User: How does this 69-residue minibinder sit on its target, a SUF system NifU family Fe-S cluster assembly protein from Chloroflexota?

Target: MSDRPGSNREAQYGVVFDDLYRDLILDHYRNPRNKGGLEDAGVVVEGFNPSCGDEISVALRLDTPNGGGSVPEDARVQQIRFGGQGCSISQSSASMLTEETAGRPIADVRALSRAVQRMLTDDGFDLDSADVGDLEALSGVARFPVRIKCALLAWKVLDEAIKVVAGPDPAGGEADEEIQTRVTSA

Starting binder: SDLERLMRIVRSLARMLHKFDRRSRRRFLRLARRYSQKKFPDNPRLRERIRKALERLRELIERLDREEQ

Predicted starting complex, target first:
Amino acid sequence: MSDRPGSNREAQYGVVFDDLYRDLILDHYRNPRNKGGLEDAGVVVEGFNPSCGDEISVALRLDTPNGGGSVPEDARVQQIRFGGQGCSISQSSASMLTEETAGRPIADVRALSRAVQRMLTDDGFDLDSADVGDLEALSGVARFPVRIKCALLAWKVLDEAIKVVAGPDPAGGEADEEIQTRVTSA
Amino acid sequence: SDLERLMRIVRSLARMLHKFDRRSRRRFLRLARRYSQKKFPDNPRLRERIRKALERLRELIERLDREEQ
Repeated sequence: MSDRPGSNREAQYGVVFDDLYRDLILDHYRNPRNKGGLEDAGVVVEGFNPSCGDEISVALRLDTPNGGGSVPEDARVQQIRFGGQGCSISQSSASMLTEETAGRPIADVRALSRAVQRMLTDDGFDLDSADVGDLEALSGVARFPVRIKCALLAWKVLDEAIKVVAGPDPAGGEADEEIQTRVTSA
Repeated sequence: SDLERLMRIVRSLARMLHKFDRRSRRRFLRLARRYSQKKFPDNPRLRERIRKALERLRELIERLDREEQ
């Protein structure tokens, strides 16, 4: 074996983190959380990534404790589910999304979505600036630009679903020009 | 098995801790704990083994943090 530094050593250090990240991704892919339809959903949004052909749907319902009209500032995602087909990255991202957003206030869900999307697209994103839970495992695949769109798909779908039930995000964000979303029930 | 894989990963990290920055060490420990709690709910002997390994990892991280200050 060559004793030259820089080639196999860097790959070896990356392998330690990559192994844990891969195990988290595969766990969510093989044992998806909250996959399936949602009866009485407040909204269903479907998303499609034409570059890889992945499809993700998100269905959610808010806990609107004061009735239907305007959305209270303390409204929470009461239940959230995902569907669709695709690679392990898009499926695990959606599974992690439902696990991390269920029961959370809308504002926290939006902040999480912005953090995850910055983690995937923004060089130098500080992983300690937000608690993203298992979604940190997707930071390890952001090194592969083709996979970034797979990881983003569910989050763009979620952003659209929240916009339908609660209005635009005051902090804003850019739409992904390739990812296509469609509200199929509201 | 998934536990054997996790134990191997934890031991590999312990051997290489000095090569990671402080924030990465703590983030990895937090993530490993989350994963182990979700993946292995029903085997007390195996859970105790992983708990002890993660506690030793935490102690090593704290020692390195003190030495690097």

Model: Every structure and binding effect here is computed; none is measured. The binder's first two helices lie against a helical stretch of the target, where Val16, Phe17, Leu20, Tyr21 and Leu24 form a hydrophobic patch. Around it, the binder's arginines and lysines pair with the target's acidic side chains.

User: Binder Arg27 forms salt bridges with target Asp128 and Glu136 and rests on Leu127. Would Arg27→Val be expected to raise or lower binding?

Model: Lower it, most likely. The mutant has no reliable modelled placement. Valine is short and neutral, so it presumably cannot replace either salt bridge.

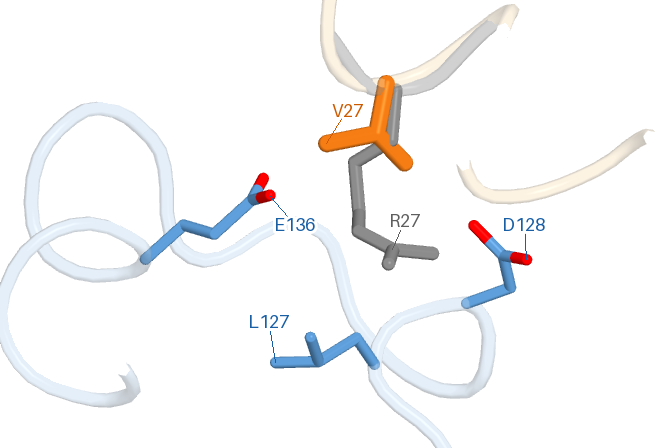
Arg27→Val laid onto the earlier pose by target Leu127, Asp128 and Glu136, with the old side chain gray, the new orange and target residues blue. Dashes in these pictures mark polar contacts in a single prediction; the discussion ignores those that don't recur across predictions.

User: Binder Ile9 touches target Asp19 and Leu20. After Ile9→Val, does computed binding go down?

Model: Yes, it is predicted to, and the docking is uncertain. Valine is one carbon smaller, which may leave the packing against the target's Leu20 too loose.

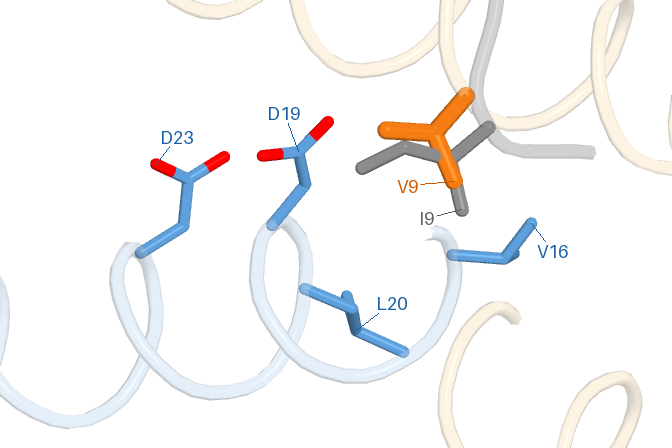
Ile9→Val beside target Val16, Asp19, Leu20 and Asp23.

User: Binder Leu6 has no lasting target contact, while Lys19 leans on target Tyr13. Does predicted binding survive Leu6→Ala with Lys19→Glu intact?

Model: No, it is expected to weaken, with no clear bound arrangement. Glutamate might suit this acidic target poorly, or alanine might loosen the binder's fold; the pair cannot be separated.

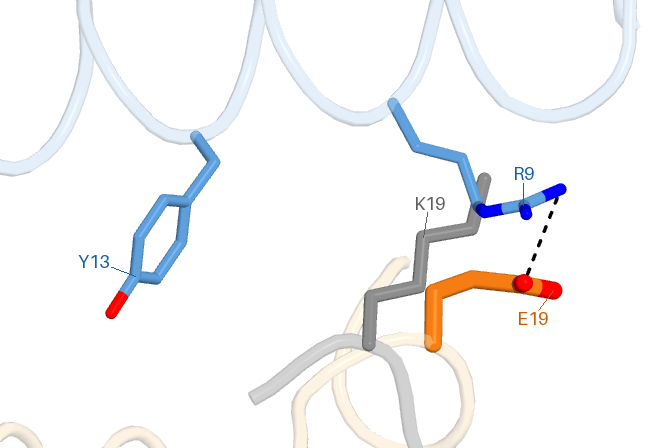
Lys19→Glu near target Arg9 and Tyr13.

User: Binder Arg34 bridges to target Glu100 and Asp134 and touches Gly133. Is the Arg34→His mutant expected to bind more tightly than the working design?

Model: No; predicted binding is weaker, and its position is unresolved. Histidine is shorter and mostly neutral, probably a poor partner for two carboxylates.

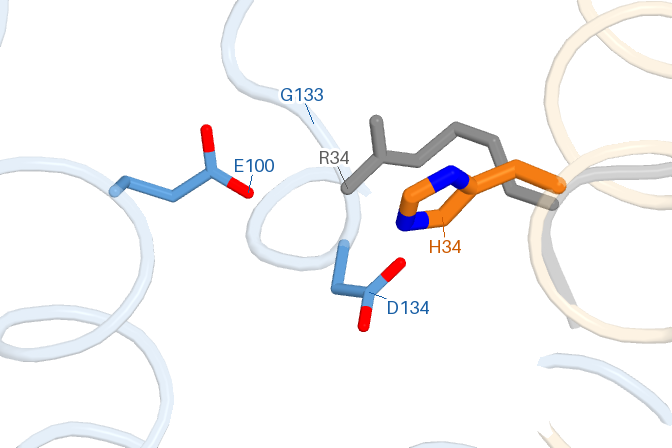
Arg34→His laid onto the earlier pose by target Glu100, Gly133 and Asp134.

User: Binder Arg5 pairs with target Asp23 but sits near the like-charged Arg22. Binder Ser12 grazes target Val16, and binder Lys19 meets target Tyr13. Does combining Arg5→Thr, Ser12→Lys and Lys19→Ser help or hurt?

Model: It hurts, by prediction, leaving no dependable pose. Losing the salt bridge may outweigh any relief from repulsion, but no single replacement can be blamed.

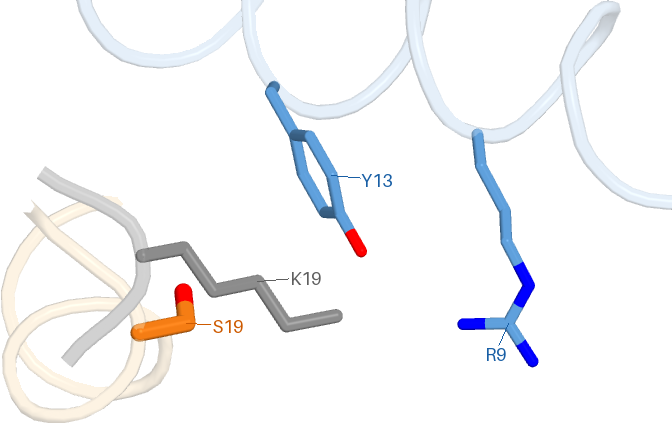
Lys19→Ser laid onto the earlier pose near target Arg9 and Tyr13.

User: Back at binder Arg34, the partner of target Glu100 and Asp134, would Arg34→Phe be expected to raise or lower binding?

Model: Lower it, most likely, and the model cannot place this mutant with confidence. As with histidine, a ring seems no substitute for a long, positively charged side chain.

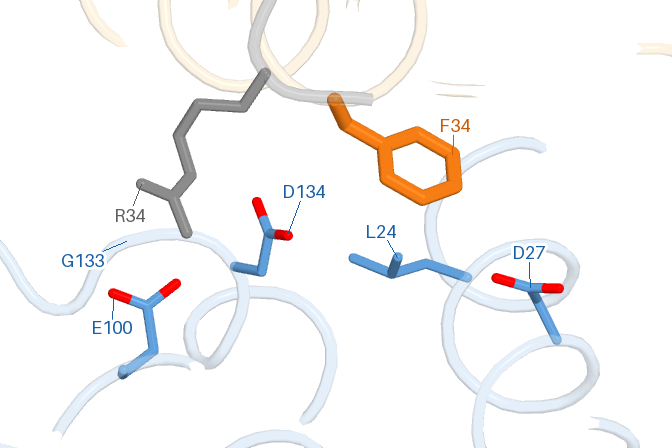
Arg34→Phe amid target Leu24, Asp27, Glu100, Gly133 and Asp134.

User: Binder Ile9 contacts target Asp19 and Leu20, binder Leu13 contacts target Val16, and binder Met16 contacts target Gln12, Tyr13 and Val16. After Ile9→His, Leu13→Ile and Met16→Phe, does modelled binding drop?

Model: Yes, the prediction is a drop, with the docking in doubt. Polar histidine may fit badly against the target's Leu20, though either other replacement could contribute.

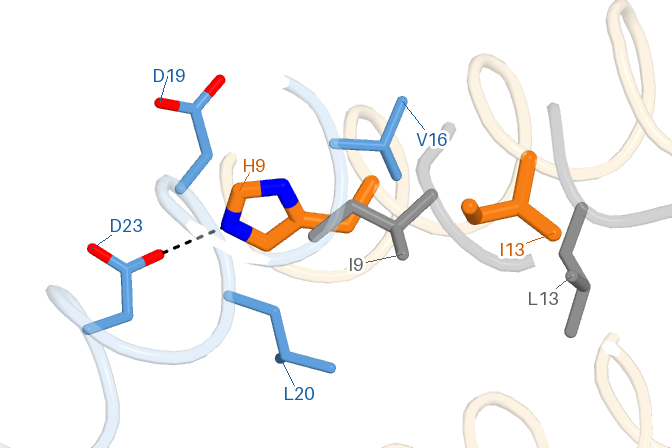
Ile9→His and Leu13→Ile beside target Val16, Asp19, Leu20 and Asp23.

User: Is binding expected to survive Leu13→Glu with Arg34→Lys? The leucine lies on target Val16, and the arginine pairs with target Glu100 and Asp134.

Model: No, computed binding weakens, and no convincing complex emerges. Lysine keeps the charge but may not span both acids, while glutamate brings a charge to the hydrophobic patch. Either could be responsible.

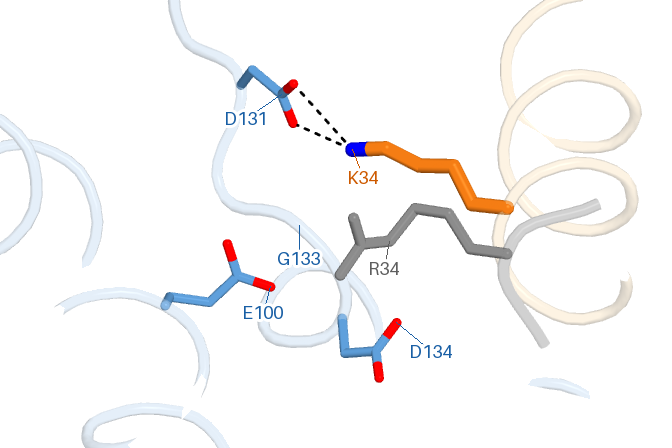
Arg34→Lys near target Glu100, Asp131, Gly133 and Asp134.

User: Binder Ser24 only brushes target Phe17. Is the Ser24→Phe mutant expected to bind more tightly?

Model: No; it is predicted to bind more weakly, in an uncertain orientation. There may be too little room for a ring here.

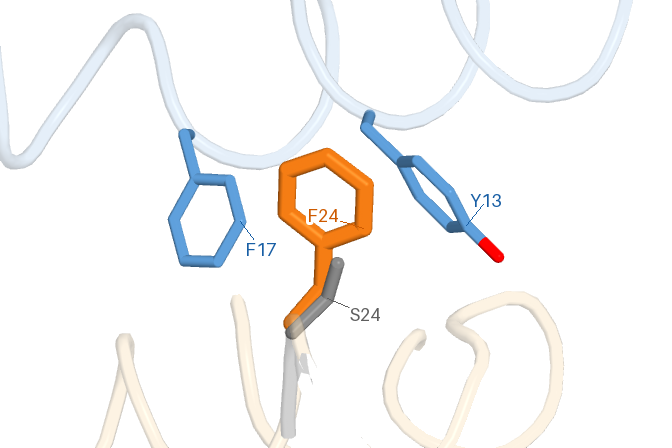
Ser24→Phe beside target Tyr13 and Phe17.

User: Does Ser24→Ala with Leu60→Ile help or hurt? The serine skims target Phe17, and the leucine, in the binder's third helix, makes no regular target contact.

Model: It is expected to hurt, and the placement is again unreliable. Crowding cannot explain alanine. The serine hydroxyl may matter, or isoleucine may disturb the fold; the contacts don't say.

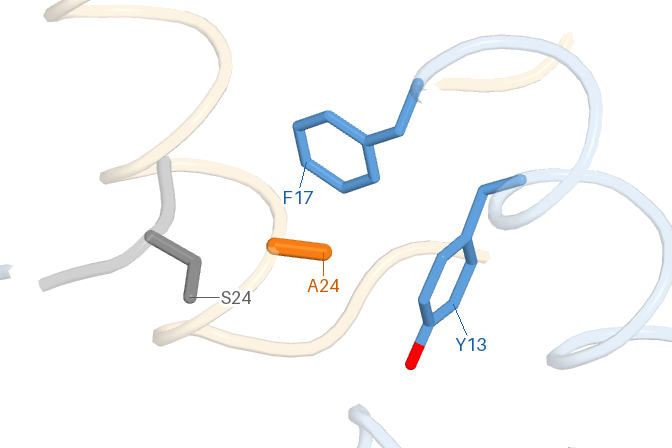
Ser24→Ala beside target Tyr13 and Phe17.

User: Binder Met16 packs against target Gln12, Tyr13 and Val16. Is Met16→Glu predicted to raise or lower binding?

Model: Raise it, most likely, so this mutant becomes the working design. The glutamate keeps no consistent contact with the target, so the contacts don't explain the gain. The methionine's packing appears dispensable.

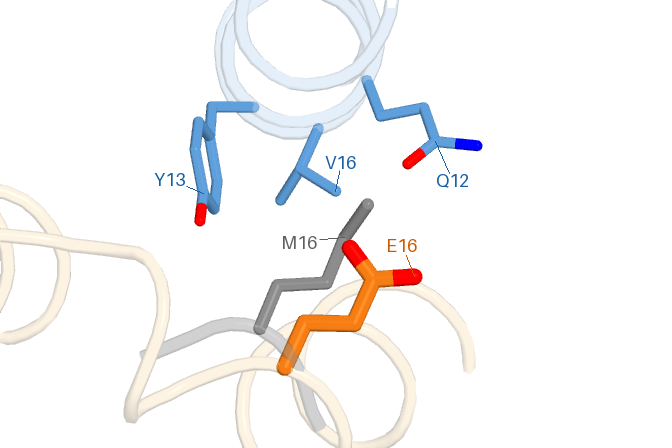
Met16→Glu near target Gln12, Tyr13 and Val16.

User: Binder Phe20, in a loop, touches target Phe17, and binder Tyr35 lies across target Leu20, Asp23, Leu24 and Asp27. After Phe20→Leu with Tyr35→His, does computed binding go down?

Model: No, predicted binding rises greatly, and both replacements join the working design. The new leucine touches target Tyr13 as well as Phe17. The histidine hydrogen-bonds to target Asp23 while still contacting Leu24 and Asp27. Elsewhere, binder Ile9, Glu16 and Leu31 gain contacts with target Asp23, Val16 and Glu136, respectively. Smaller side chains may let the helices seat better, though neither replacement is tested alone.

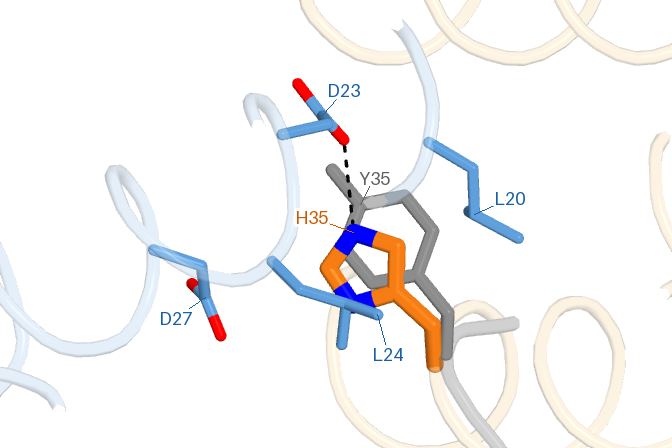
Tyr35→His with target Leu20, Asp23, Leu24 and Asp27.

User: Binder Leu20 now rests on target Tyr13 and Phe17, and binder Ser24 on that same Phe17. Does modelled binding survive Leu20→Asn with Ser24→Thr?

Model: No, it is predicted to weaken sharply, with no trustworthy pose. Polar asparagine probably suits those aromatic rings poorly, but threonine may share the blame.

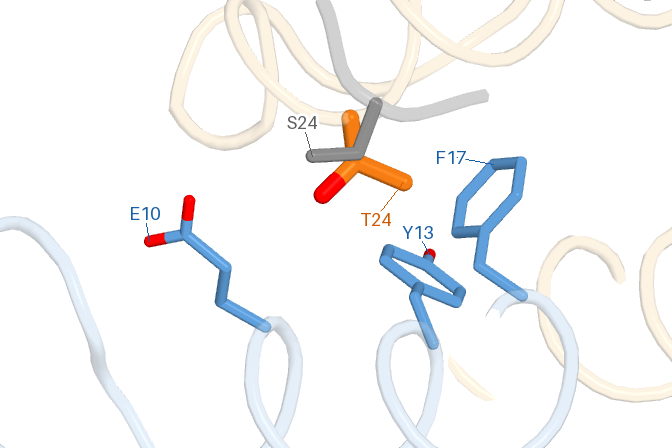
Ser24→Thr near target Glu10, Tyr13 and Phe17.

User: Binder Lys38 forms salt bridges with target Glu99 and Asp134, close to the like-charged Arg33. Is the Lys38→Tyr mutant predicted to bind more tightly than the working design?

Model: No; modelled binding is far weaker. The tyrosine finds no stable contact, and the binder shifts. Its Arg23 loses a salt bridge to target Asp126, while its Arg27 and Leu31 part from target Leu127 and Tyr21, respectively. The lysine's charge pairs likely anchor the whole helix.

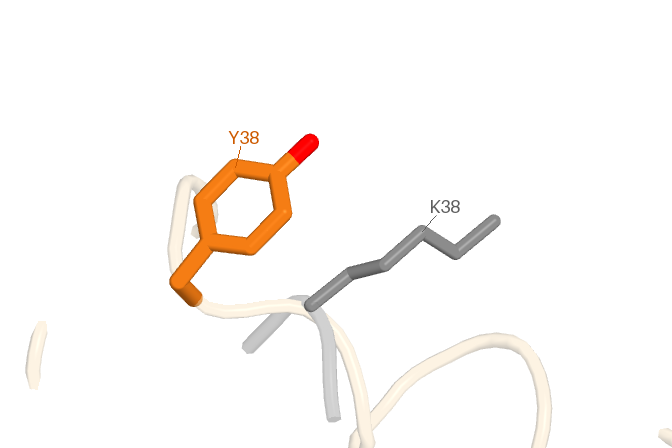
Lys38→Tyr, with the earlier binder laid onto the new pose and no target residue near enough to draw.

User: Binder Leu13 touches target Val16, binder Arg23 pairs with target Asp126 and Asp128, and binder Leu46 has no persistent target contact. Does combining Leu13→Ala, Arg23→Lys and Leu46→Ala help or hurt?

Model: It helps, by prediction, and all three are kept. Ala13 hardly reaches target Val16, Lys23 touches target Asp128 without either salt bridge, and Ala46 still makes no steady contact. Binder Leu31 and Arg34 also lose packing against target Glu136 and Asp134, respectively. These losses don't explain the improvement, and no one replacement can take the credit.

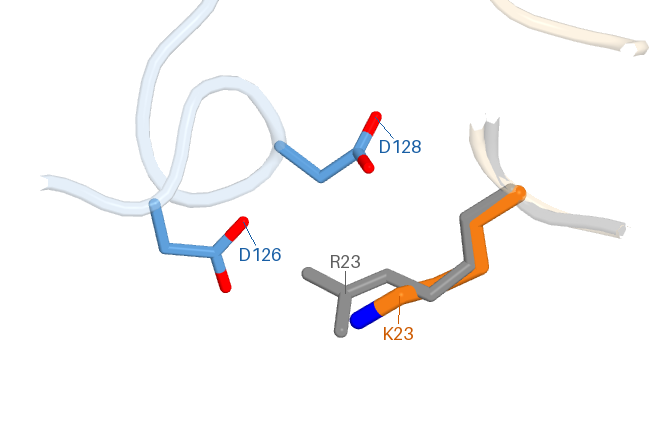
Arg23→Lys beside target Asp126 and Asp128.

User: Which design is best overall?

Model: That last mutant, which carries Leu13→Ala, Met16→Glu, Phe20→Leu, Arg23→Lys, Tyr35→His and Leu46→Ala. Its predicted binding is far better than the starting design's, and its interface is modelled confidently.

Final binder: SDLERLMRIVRSAARELHKLDRKSRRRFLRLARRHSQKKFPDNPRARERIRKALERLRELIERLDREEQ

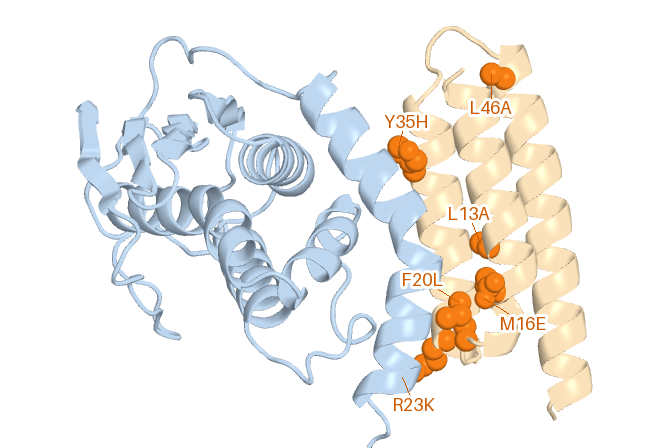
The whole final complex, with the target pale blue, the binder pale orange and side chains that differ from the start as orange spheres.

User: What does this target want from a binder?

Model: The predictions favor a hydrophobic center bordered by positive charges. Binder Ile9, Leu20, Phe28 and Leu31 cover the target's patch of Val16, Phe17, Leu20, Tyr21 and Leu24, although Phe28 and Leu31 are never varied. Beside them, binder His35 offers a hydrogen bond to target Asp23, which also pairs with binder Arg5 and Lys39.

Long, basic side chains are favored at three binder positions: Arg27 for target Asp128 and Glu136, Arg34 for target Glu100 and Asp134, and Lys38 for target Glu99 and Asp134. Binder positions 13, 16 and 23 can give up some contacts, at least in the combinations seen.

The predictions argue against neutral replacements for those three basic residues, shortening Ile9, and adding a bulky ring at Ser24. With less certainty, they also disfavor polar side chains at binder positions 9 and 20.